Editing a minibinder against a gamma-glutamylcyclotransferase

The starting design was a 69-residue minibinder that laid its first strand alongside a strand of its target, the gamma-glutamylcyclotransferase of Candidatus Phosphoribacter hodrii. All structures and binding outcomes here were computed predictions, not measurements.

Target sequence: MDPSDLMLAYGTLRAGVPPYEEFDLPARETVRAGVRVPGWLFDLGAYPAARLDLAALRGERPVTATFVADVVRFGLDRPVDEALATFDEYEEVDPDSSPNIYRRLLIPLAGLGGLTDDSVGVGADLAGRWAWIYEWVGSIEDLPEVPSGDWLAR

Starting binder: MRIEILAPSSSYEKAKELKDRLARENNGKLNIKIFFVDDDDDDDDVLVIIVDEDNATEEQFEELLDVLR

Predicted structure:
């Protein structure tokens, strides 16, 4: 069973961005660009680390910080479950193990909006959907923050 | 596959009730774990719900997502 064929991609999984190393990534297409996600974006050099503001994402606390992600659809060139397994390998996530440096989390798209004039946000067509995101759960203590919140504008 | 789902703390009682019911309907094979997660201070409660998706029917999983919305 495949809970969603959508992902919030904020780094090298964004469509049209080269992987940080040679890797045959599943095909993705952007269905909504420039969505602001509650949280912070940090710079690991070759790729970013996002830390979610989980309470703000669920509307239990005001949004005070966001980073930029695209909603991408996958499952285009291979079944969704095979694509997810490939993304997990790329992100070095073992879904059956607790100690990962990224975790794959399913989050609702409802309430994610554009915070600029150029951003449409999620919109009504996607508001009932859920999307995968790879959240960095390692240390951020000494990582520089991406000032714009947008990996492609750094 | 284990699925981690972000849910509001307000859904805890409904999630717990659903977990117990689905476990009975699945003859105890469906494993759902409910965790409270503090992300920066003690006043915020957020749930991460972990589901062993391999044992859930599509209908059971869709119902779970509806409850957690």
């Amino acid at each position: 069973m495949d809970p969603s064929d959508l992902m919030l991609a904020y780094g090298t999984l964004r469509a049209g961005v080269p992987p940080y190393e040679e890797f045959d990534l599943p095909a993705r297409e952007t269905v909504r660009a420039g969505v602001r996600v509650p949280g912070w974006l940090f710079d690991l050099g070759a790729y970013p680390a996002a830390r979610l503001d989980l309470a703000a994402l669920r509307g239990e606390r005001p949004v005070t910080a966001t980073f930029v992600a695209d909603v991408v659809r996958f499952g285009l060139d291979r079944p969704v479950d095979e694509a997810l397994a490939t993304f997990d390998e790329y992100e070095e996530v073992d879904p059956d193990s607790s100690p990962n440096i990224y975790r794959r989390l399913l989050i609702p798209l409802a309430g994610l909006g554009g915070l600029t004039d150029d951003s449409v946000g999620v919109g009504a067509d996607l508001a009932g959907r859920w999307a995968w995101i790879y959240e960095w759960v390692g240390s951020i203590e000494d990582l520089p923050e991406v000032p714009s919140g947008d990996w492609l504008a750094r | 596959m284990r699925i981690e789902i972000l849910a509001p703390s307000s859904s805890y009682e409904k999630a717990k009730e659903l977990k117990d019911r689905l476990a009975r309907e699945n003859n105890g094979k469906l494993n759902i774990k409910i965790f409270f997660v503090d992300d920066d201070d003690d006043d915020d409660d957020v749930l991460v719900i972990i589901v062993d998706e391999d044992n859930a029917t599509e209908e059971q999983f869709e119902e779970l997502l509806d409850v957690l919305r």

Binder Glu4 and Leu6 formed backbone hydrogen bonds with target Leu106. To one side, binder Leu6 and Val46 rested against the target helix bearing Leu54 and Arg58. To the other, binder Ile3 met target Pro3, Leu106 and Trp132, while binder Ile5, Leu65 and Arg69 gathered around target Trp130.

The p.Glu4Arg/p.Leu65Phe change was predicted to hurt binding badly against the baseline, the best design so far. The mutant could not be placed reliably on the target. Arginine could in principle have kept the backbone pairing of binder Glu4, so the reversed charge or a bulky ring crowding target Trp130 may have been responsible.

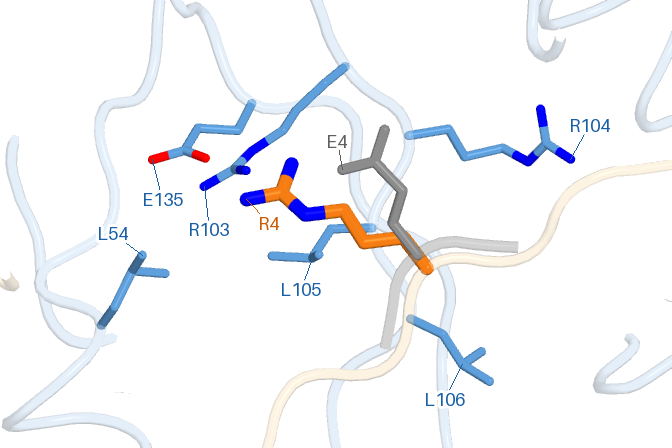
Binder p.Glu4Arg overlaid on the baseline pose near target Arg104, Leu105 and Leu106, with the old side chain gray, the new one orange and target residues blue. Dashes in these pictures mark polar contacts in a single prediction; a bond that most other predictions lack is treated as absent in the text.

Per the model, p.Ala7Glu/p.Asp44Met probably impaired recognition of the target severely, and no dependable pose emerged. Binder Ala7, in the first strand, had only grazed target Arg58, and binder Asp44, in the third, had lacked a steady partner. Those contacts did not explain the loss.

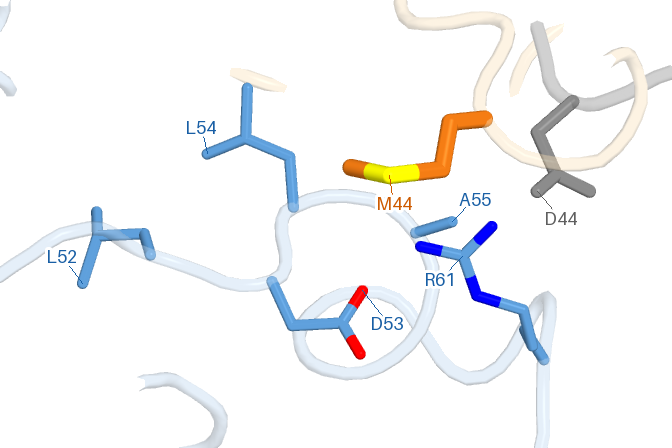
Binder p.Asp44Met overlaid on the baseline pose near target Leu54, Ala55 and Arg61.

Predicted binding by the p.Glu53Pro/p.Glu58Arg mutant trailed far behind that of the baseline. Both binder glutamates had just brushed the target's N-terminus, and their replacements could not be located with confidence. Proline may have strained the binder's loop, or the charge reversal in its second helix may have been unwelcome.

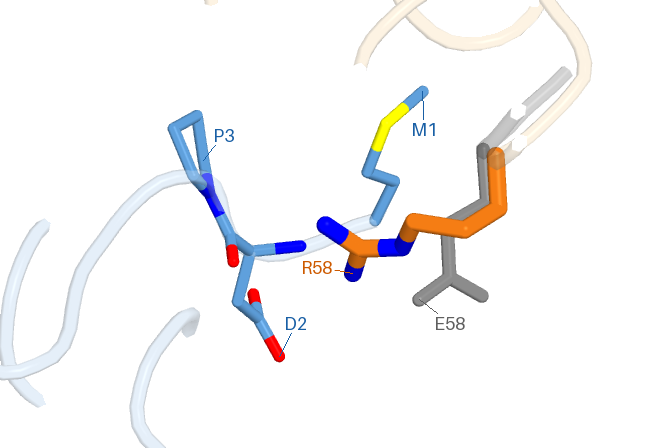
Binder p.Glu58Arg overlaid on the baseline pose beside target Met1, Asp2 and Pro3.

The binder with p.Leu6Phe/p.Asp40Glu was predicted to underperform the baseline by a wide margin, with no settled pose. Binder Leu6 had nestled among target Leu54, Leu57, Arg58 and Ile107, where a rigid ring may not have fitted. Glutamate kept the charge that binder Asp40 had paired with target Arg61, making it the milder edit chemically, though neither was tested alone.

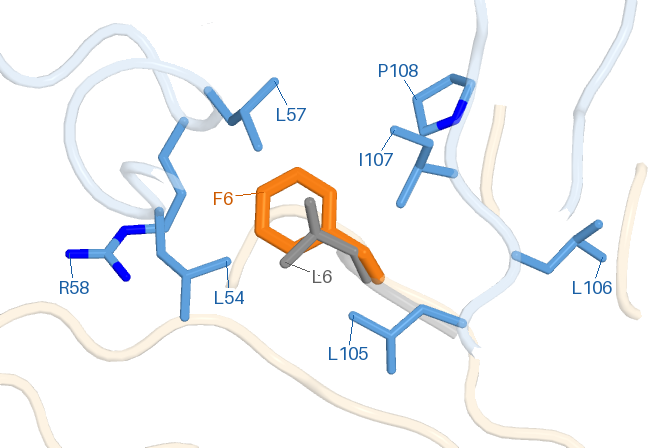
Binder p.Leu6Phe among target Leu54, Leu57, Arg58 and Ile107.

Our model suggested that p.Glu53Gln/p.Glu58Tyr greatly hindered recognition of the target. The edits replaced negative charges near target Met1 with a neutral amide and an aromatic ring. The resulting placement was uncertain, and the faint original contacts offered no clear reason why.

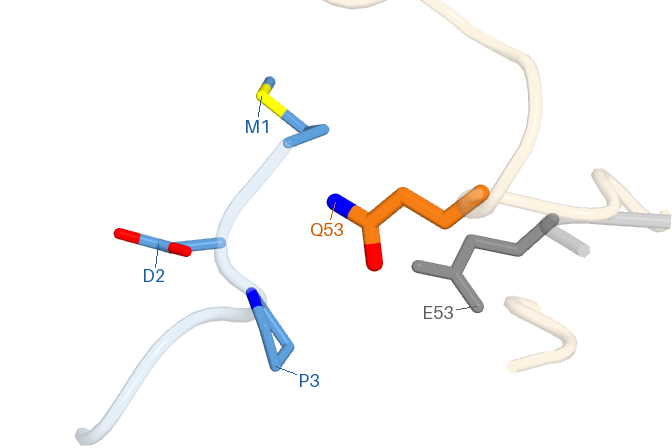
Binder p.Glu53Gln beside target Met1, Asp2 and Pro3.

The p.Pro8Met/p.Val48Leu change sharply hurt predicted binding and left no trustworthy complex. Binder Pro8 had leaned on target Arg58, while binder Val48 had skimmed target Arg103. Proline stiffens loops and valine suits strands, so the edits may have loosened the binder's own shape.

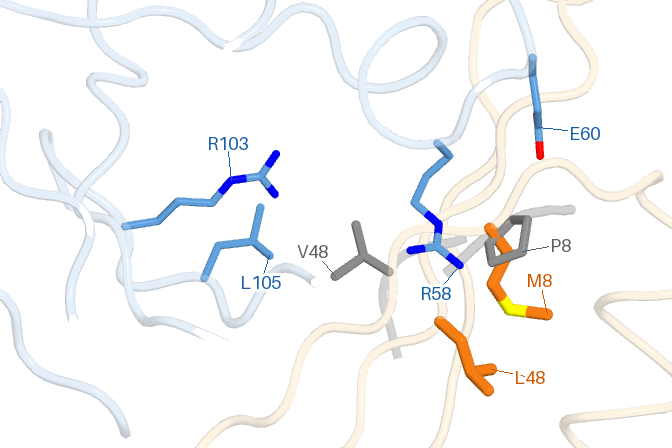
Binder p.Pro8Met/p.Val48Leu overlaid on the baseline pose with target Arg58, Glu60, Arg103 and Leu105.

Per the model, p.Leu6Lys/p.Val46Pro probably weakened recognition a great deal. Both original binder residues had covered target Leu54 and Arg58, and the mutant found no convincing alternative. Lysine would bring a charge into a largely nonpolar patch, and proline lacks the backbone hydrogen used in strand pairing, so either could have done the damage.

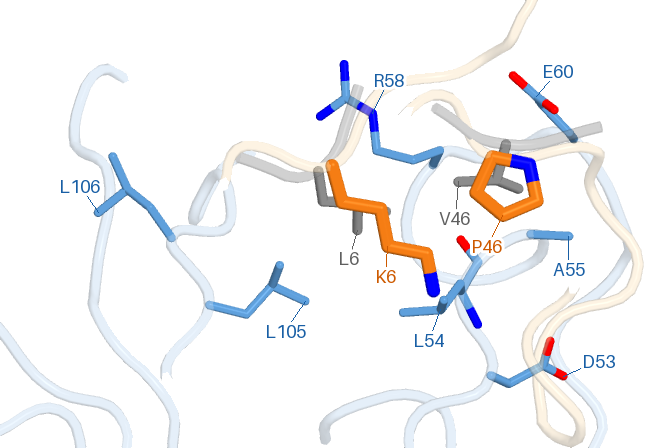
Binder p.Leu6Lys/p.Val46Pro overlaid on the baseline pose against target Leu54, Ala55 and Arg58.

Predicted binding by the p.Asp45Ala/p.Glu53Phe mutant far surpassed that of the starting design, and it became the baseline. Where binder Glu53 had hardly reached the target, Phe53 packed against target Met1, Asp2 and Pro3. Binder Ala45, like the aspartate before it, only grazed target Glu60, but binder Ser9 gained a hydrogen bond to that residue. The ring plausibly gave the target's N-terminus a broad surface to rest on, and removing the acids may have eased repulsion from target Asp2 and Glu60. The credit could not be divided between the edits.

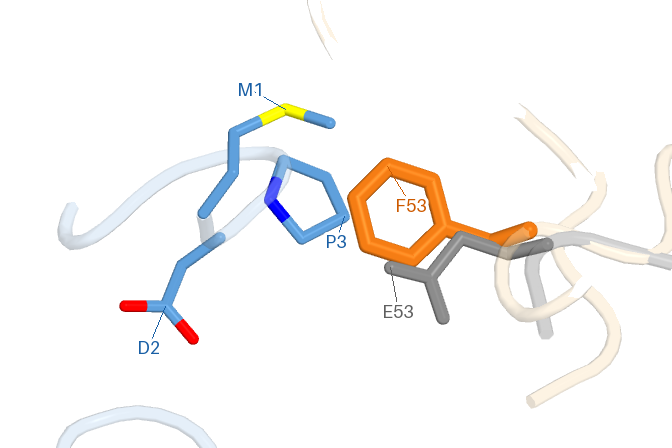
Binder p.Glu53Phe beside target Met1, Asp2 and Pro3.

In the prediction, the binder with p.Leu6Asn/p.Pro8Ala fell far short of this new baseline and had no reliable pose. Binder Leu6 and Pro8 had both lain against target Arg58, with the leucine's backbone now hydrogen bonding to it too. A small polar asparagine probably made a poor substitute beside target Leu54, Leu57 and Ile107, and alanine may have slackened the loop.

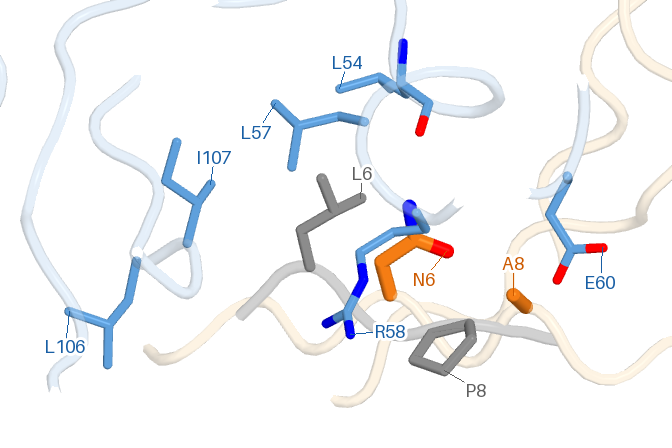
Binder p.Leu6Asn/p.Pro8Ala overlaid on the baseline pose near target Leu54, Leu57, Arg58 and Ile107.

Our model suggested that p.Glu4Ser/p.Ala7Val strongly hindered recognition, leaving the binder's position unresolved. Binder Glu4 had held target Leu106 through its backbone, and binder Ala7 had scarcely met target Arg58. These contacts did not account for the result, although it hinted that side chains mattered along this strand even where they did little packing.

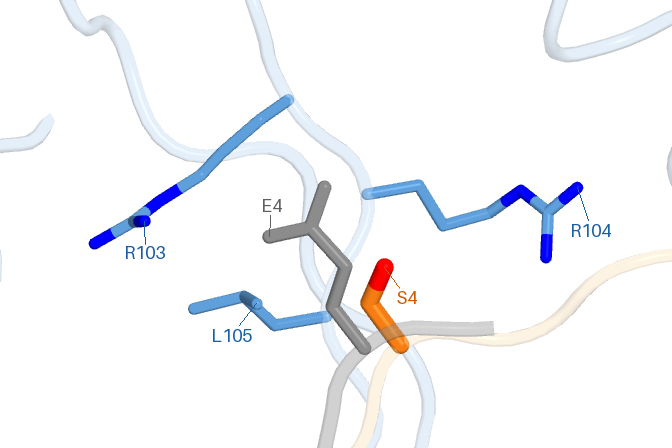
Binder p.Glu4Ser beside target Arg103, Arg104 and Leu105.

The p.Met1Glu/p.Glu58Phe change was computed to hurt binding heavily. In the baseline, the binder's Met1 had rested on target Pro3, and binder Glu58 on the target's own Met1. No credible pose showed what replaced these contacts, but a charge beside the proline or a ring on the binder's second helix may have fitted poorly.

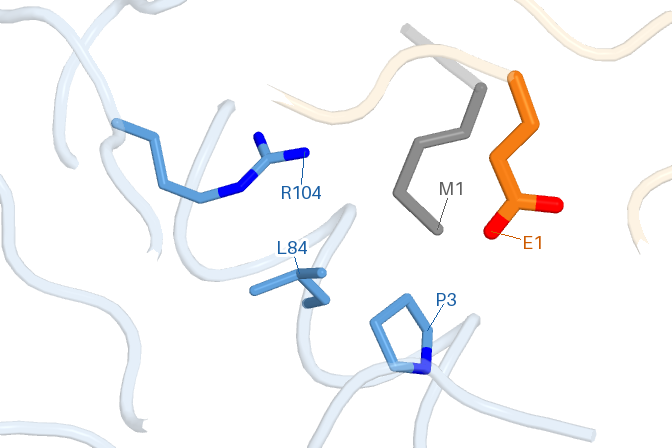
Binder p.Met1Glu overlaid on the baseline pose near target Pro3, Leu84 and Arg104.

Per the model, p.Asp20Glu/p.Leu68Ala probably enhanced recognition of the target, and both edits were carried forward. Binder position 20, in the first helix, had no lasting target contact before or after. Binder Ala68 kept the backbone hydrogen bond to target Arg58 and added packing against target Trp130, while binder Ile3 regained a contact with target Leu106 that had lapsed. A smaller side chain at 68 may have let the binder settle more comfortably, though an indirect effect of binder Glu20 remained possible.

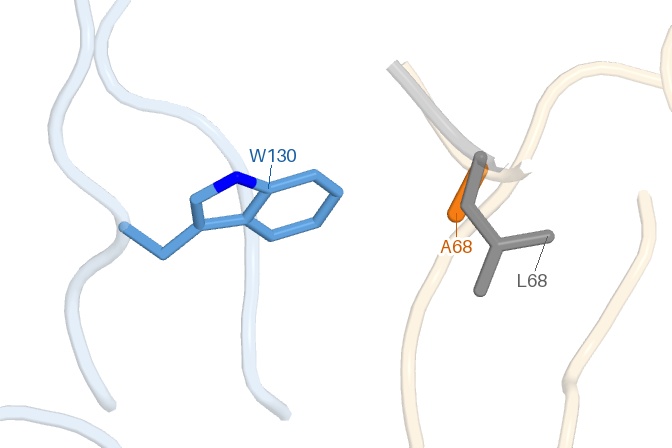
Binder p.Leu68Ala beside target Trp130.

Modelled binding by the p.Ser9Arg/p.Ala68Leu mutant trailed that of the baseline. Binder Ser9 had hydrogen bonded to target Glu60 through both backbone and side chain, whereas arginine hardly touched it despite the complementary charge. The restored binder Leu68 kept the contacts with target Arg58 and Trp130, so reaching that tryptophan did not require alanine. Elsewhere, binder Phe61 gained packing on target Met1, but binder Met1 and Ile3 lost target Leu84 and Leu106, respectively. The missing hydrogen bonds, the shifted packing or both could have explained the decline.

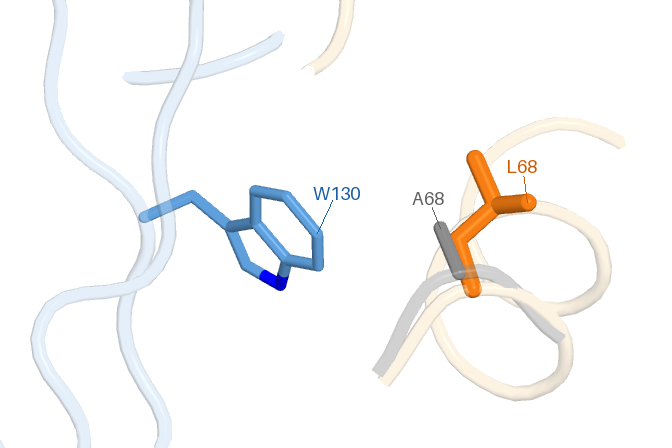
Binder p.Ala68Leu beside target Trp130.

The binder with p.Ile3Val/p.Asp44Thr was predicted to outbind the baseline, and replaced it. Binder Val3, a carbon smaller than isoleucine, still reached target Pro3, Leu106 and Trp132. Binder Asp44 had by now formed a salt bridge with target Arg61, which Thr44 exchanged for packing against target Glu60 and Arg61. Binder Met1 also picked up target Asp81, and the backbone of binder Arg2 hydrogen bonded to target Arg104, although binder Ile5 lost target Leu106. Both new residues are beta-branched and suit strands, so either may have helped seat the binder's sheet.

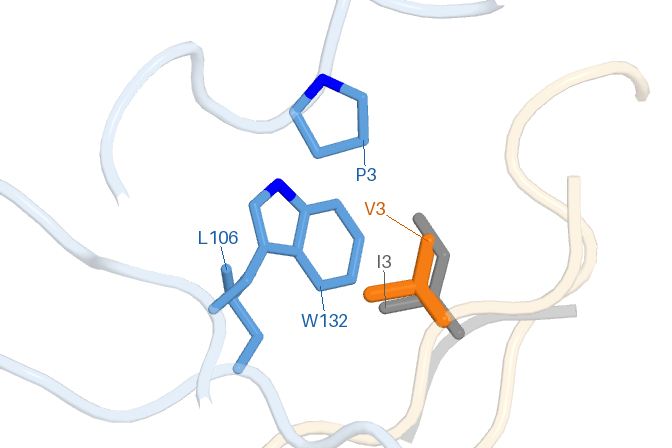
Binder p.Ile3Val among target Pro3, Leu106 and Trp132.

Our model suggested that p.Leu65Val/p.Arg69Glu severely hindered recognition. Both new residues still touched target Trp130, but binder Glu69 lacked the arginine's hydrogen bonds to target Arg58 and the backbone of target Gly128. Binder Val3 also slipped off target Pro3. A charged glutamate side chain cannot donate hydrogen bonds as arginine does, which may have freed the binder's tail, and valine may have weakened the preceding helix.

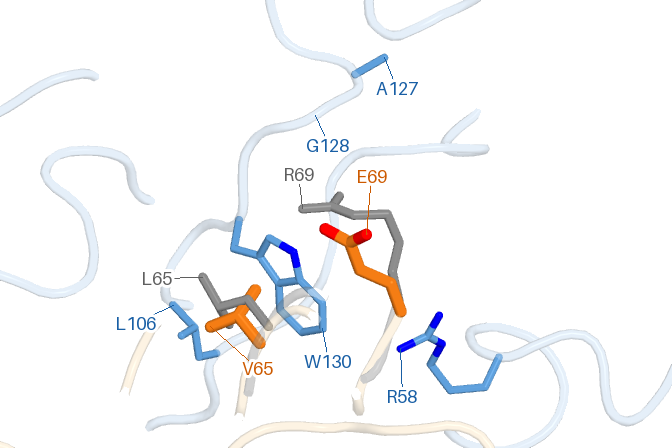
Binder p.Leu65Val/p.Arg69Glu near target Arg58, Gly128 and Trp130.

The p.Leu6Met/p.Glu58Trp change greatly hurt predicted binding. Binder Met6 kept the leucine's packing partners and strand pairing and even reached target Pro108, while binder Trp58 turned a glancing touch on target Met1 into packing. However, the backbone hydrogen bond from binder position 6 to target Arg58 disappeared, as did a hydrogen bond from binder Ser9 to target Glu60. The added packing may have come at the cost of the alignment those bonds needed.

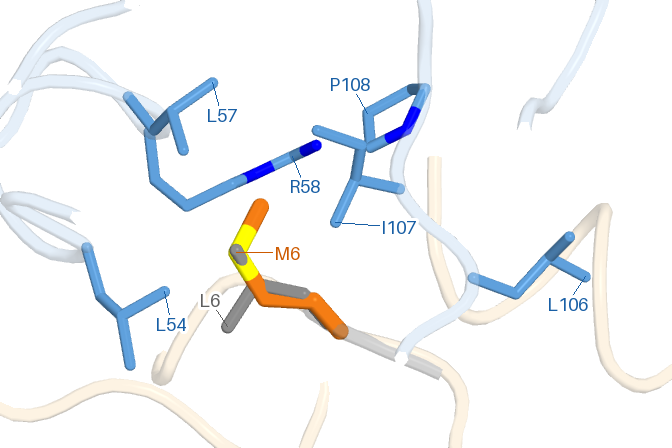
Binder p.Leu6Met among target Leu54, Leu57, Arg58, Ile107 and Pro108.

The best design overall carried p.Ile3Val/p.Asp20Glu/p.Asp44Thr/p.Asp45Ala/p.Glu53Phe/p.Leu68Ala. It was predicted to bind far better than the start, with a confidently modelled interface.

Final binder: MRVEILAPSSSYEKAKELKERLARENNGKLNIKIFFVDDDDDDTAVLVIIVDFDNATEEQFEELLDVAR

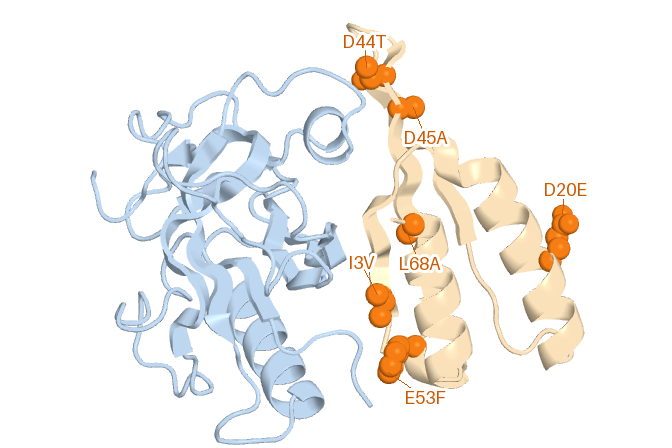
The whole final complex, with the target pale blue, the binder pale orange and side chains that differ from the start as orange spheres.

The predictions favored a binder strand paired with target Leu106 through positions 4 and 6, with a compact nonpolar residue at 3 and leucine at 6, supported by Met1, Pro8 and Val46. Around that core, the best design placed an aromatic ring at 53 against the target's N-terminus, and Ile5, Leu65, a small Ala68 and a hydrogen-bonding Arg69 around target Trp130. It met target Glu60 with serine at 9 and neutral residues at 44 and 45, and target Arg61 with aspartates at 39 and 42.

The predictions disfavored every mutant that replaced binder Glu4, Leu6, Ala7, Pro8, Glu58 or Leu65, as well as those that introduced proline or gave up hydrogen bonds to target Arg58, Glu60 or Gly128. Because edits came in pairs, these warnings applied to combinations more firmly than to single residues. On the whole, the modelled target favored nonpolar packing that left the strand pairing and its neighboring hydrogen bonds intact.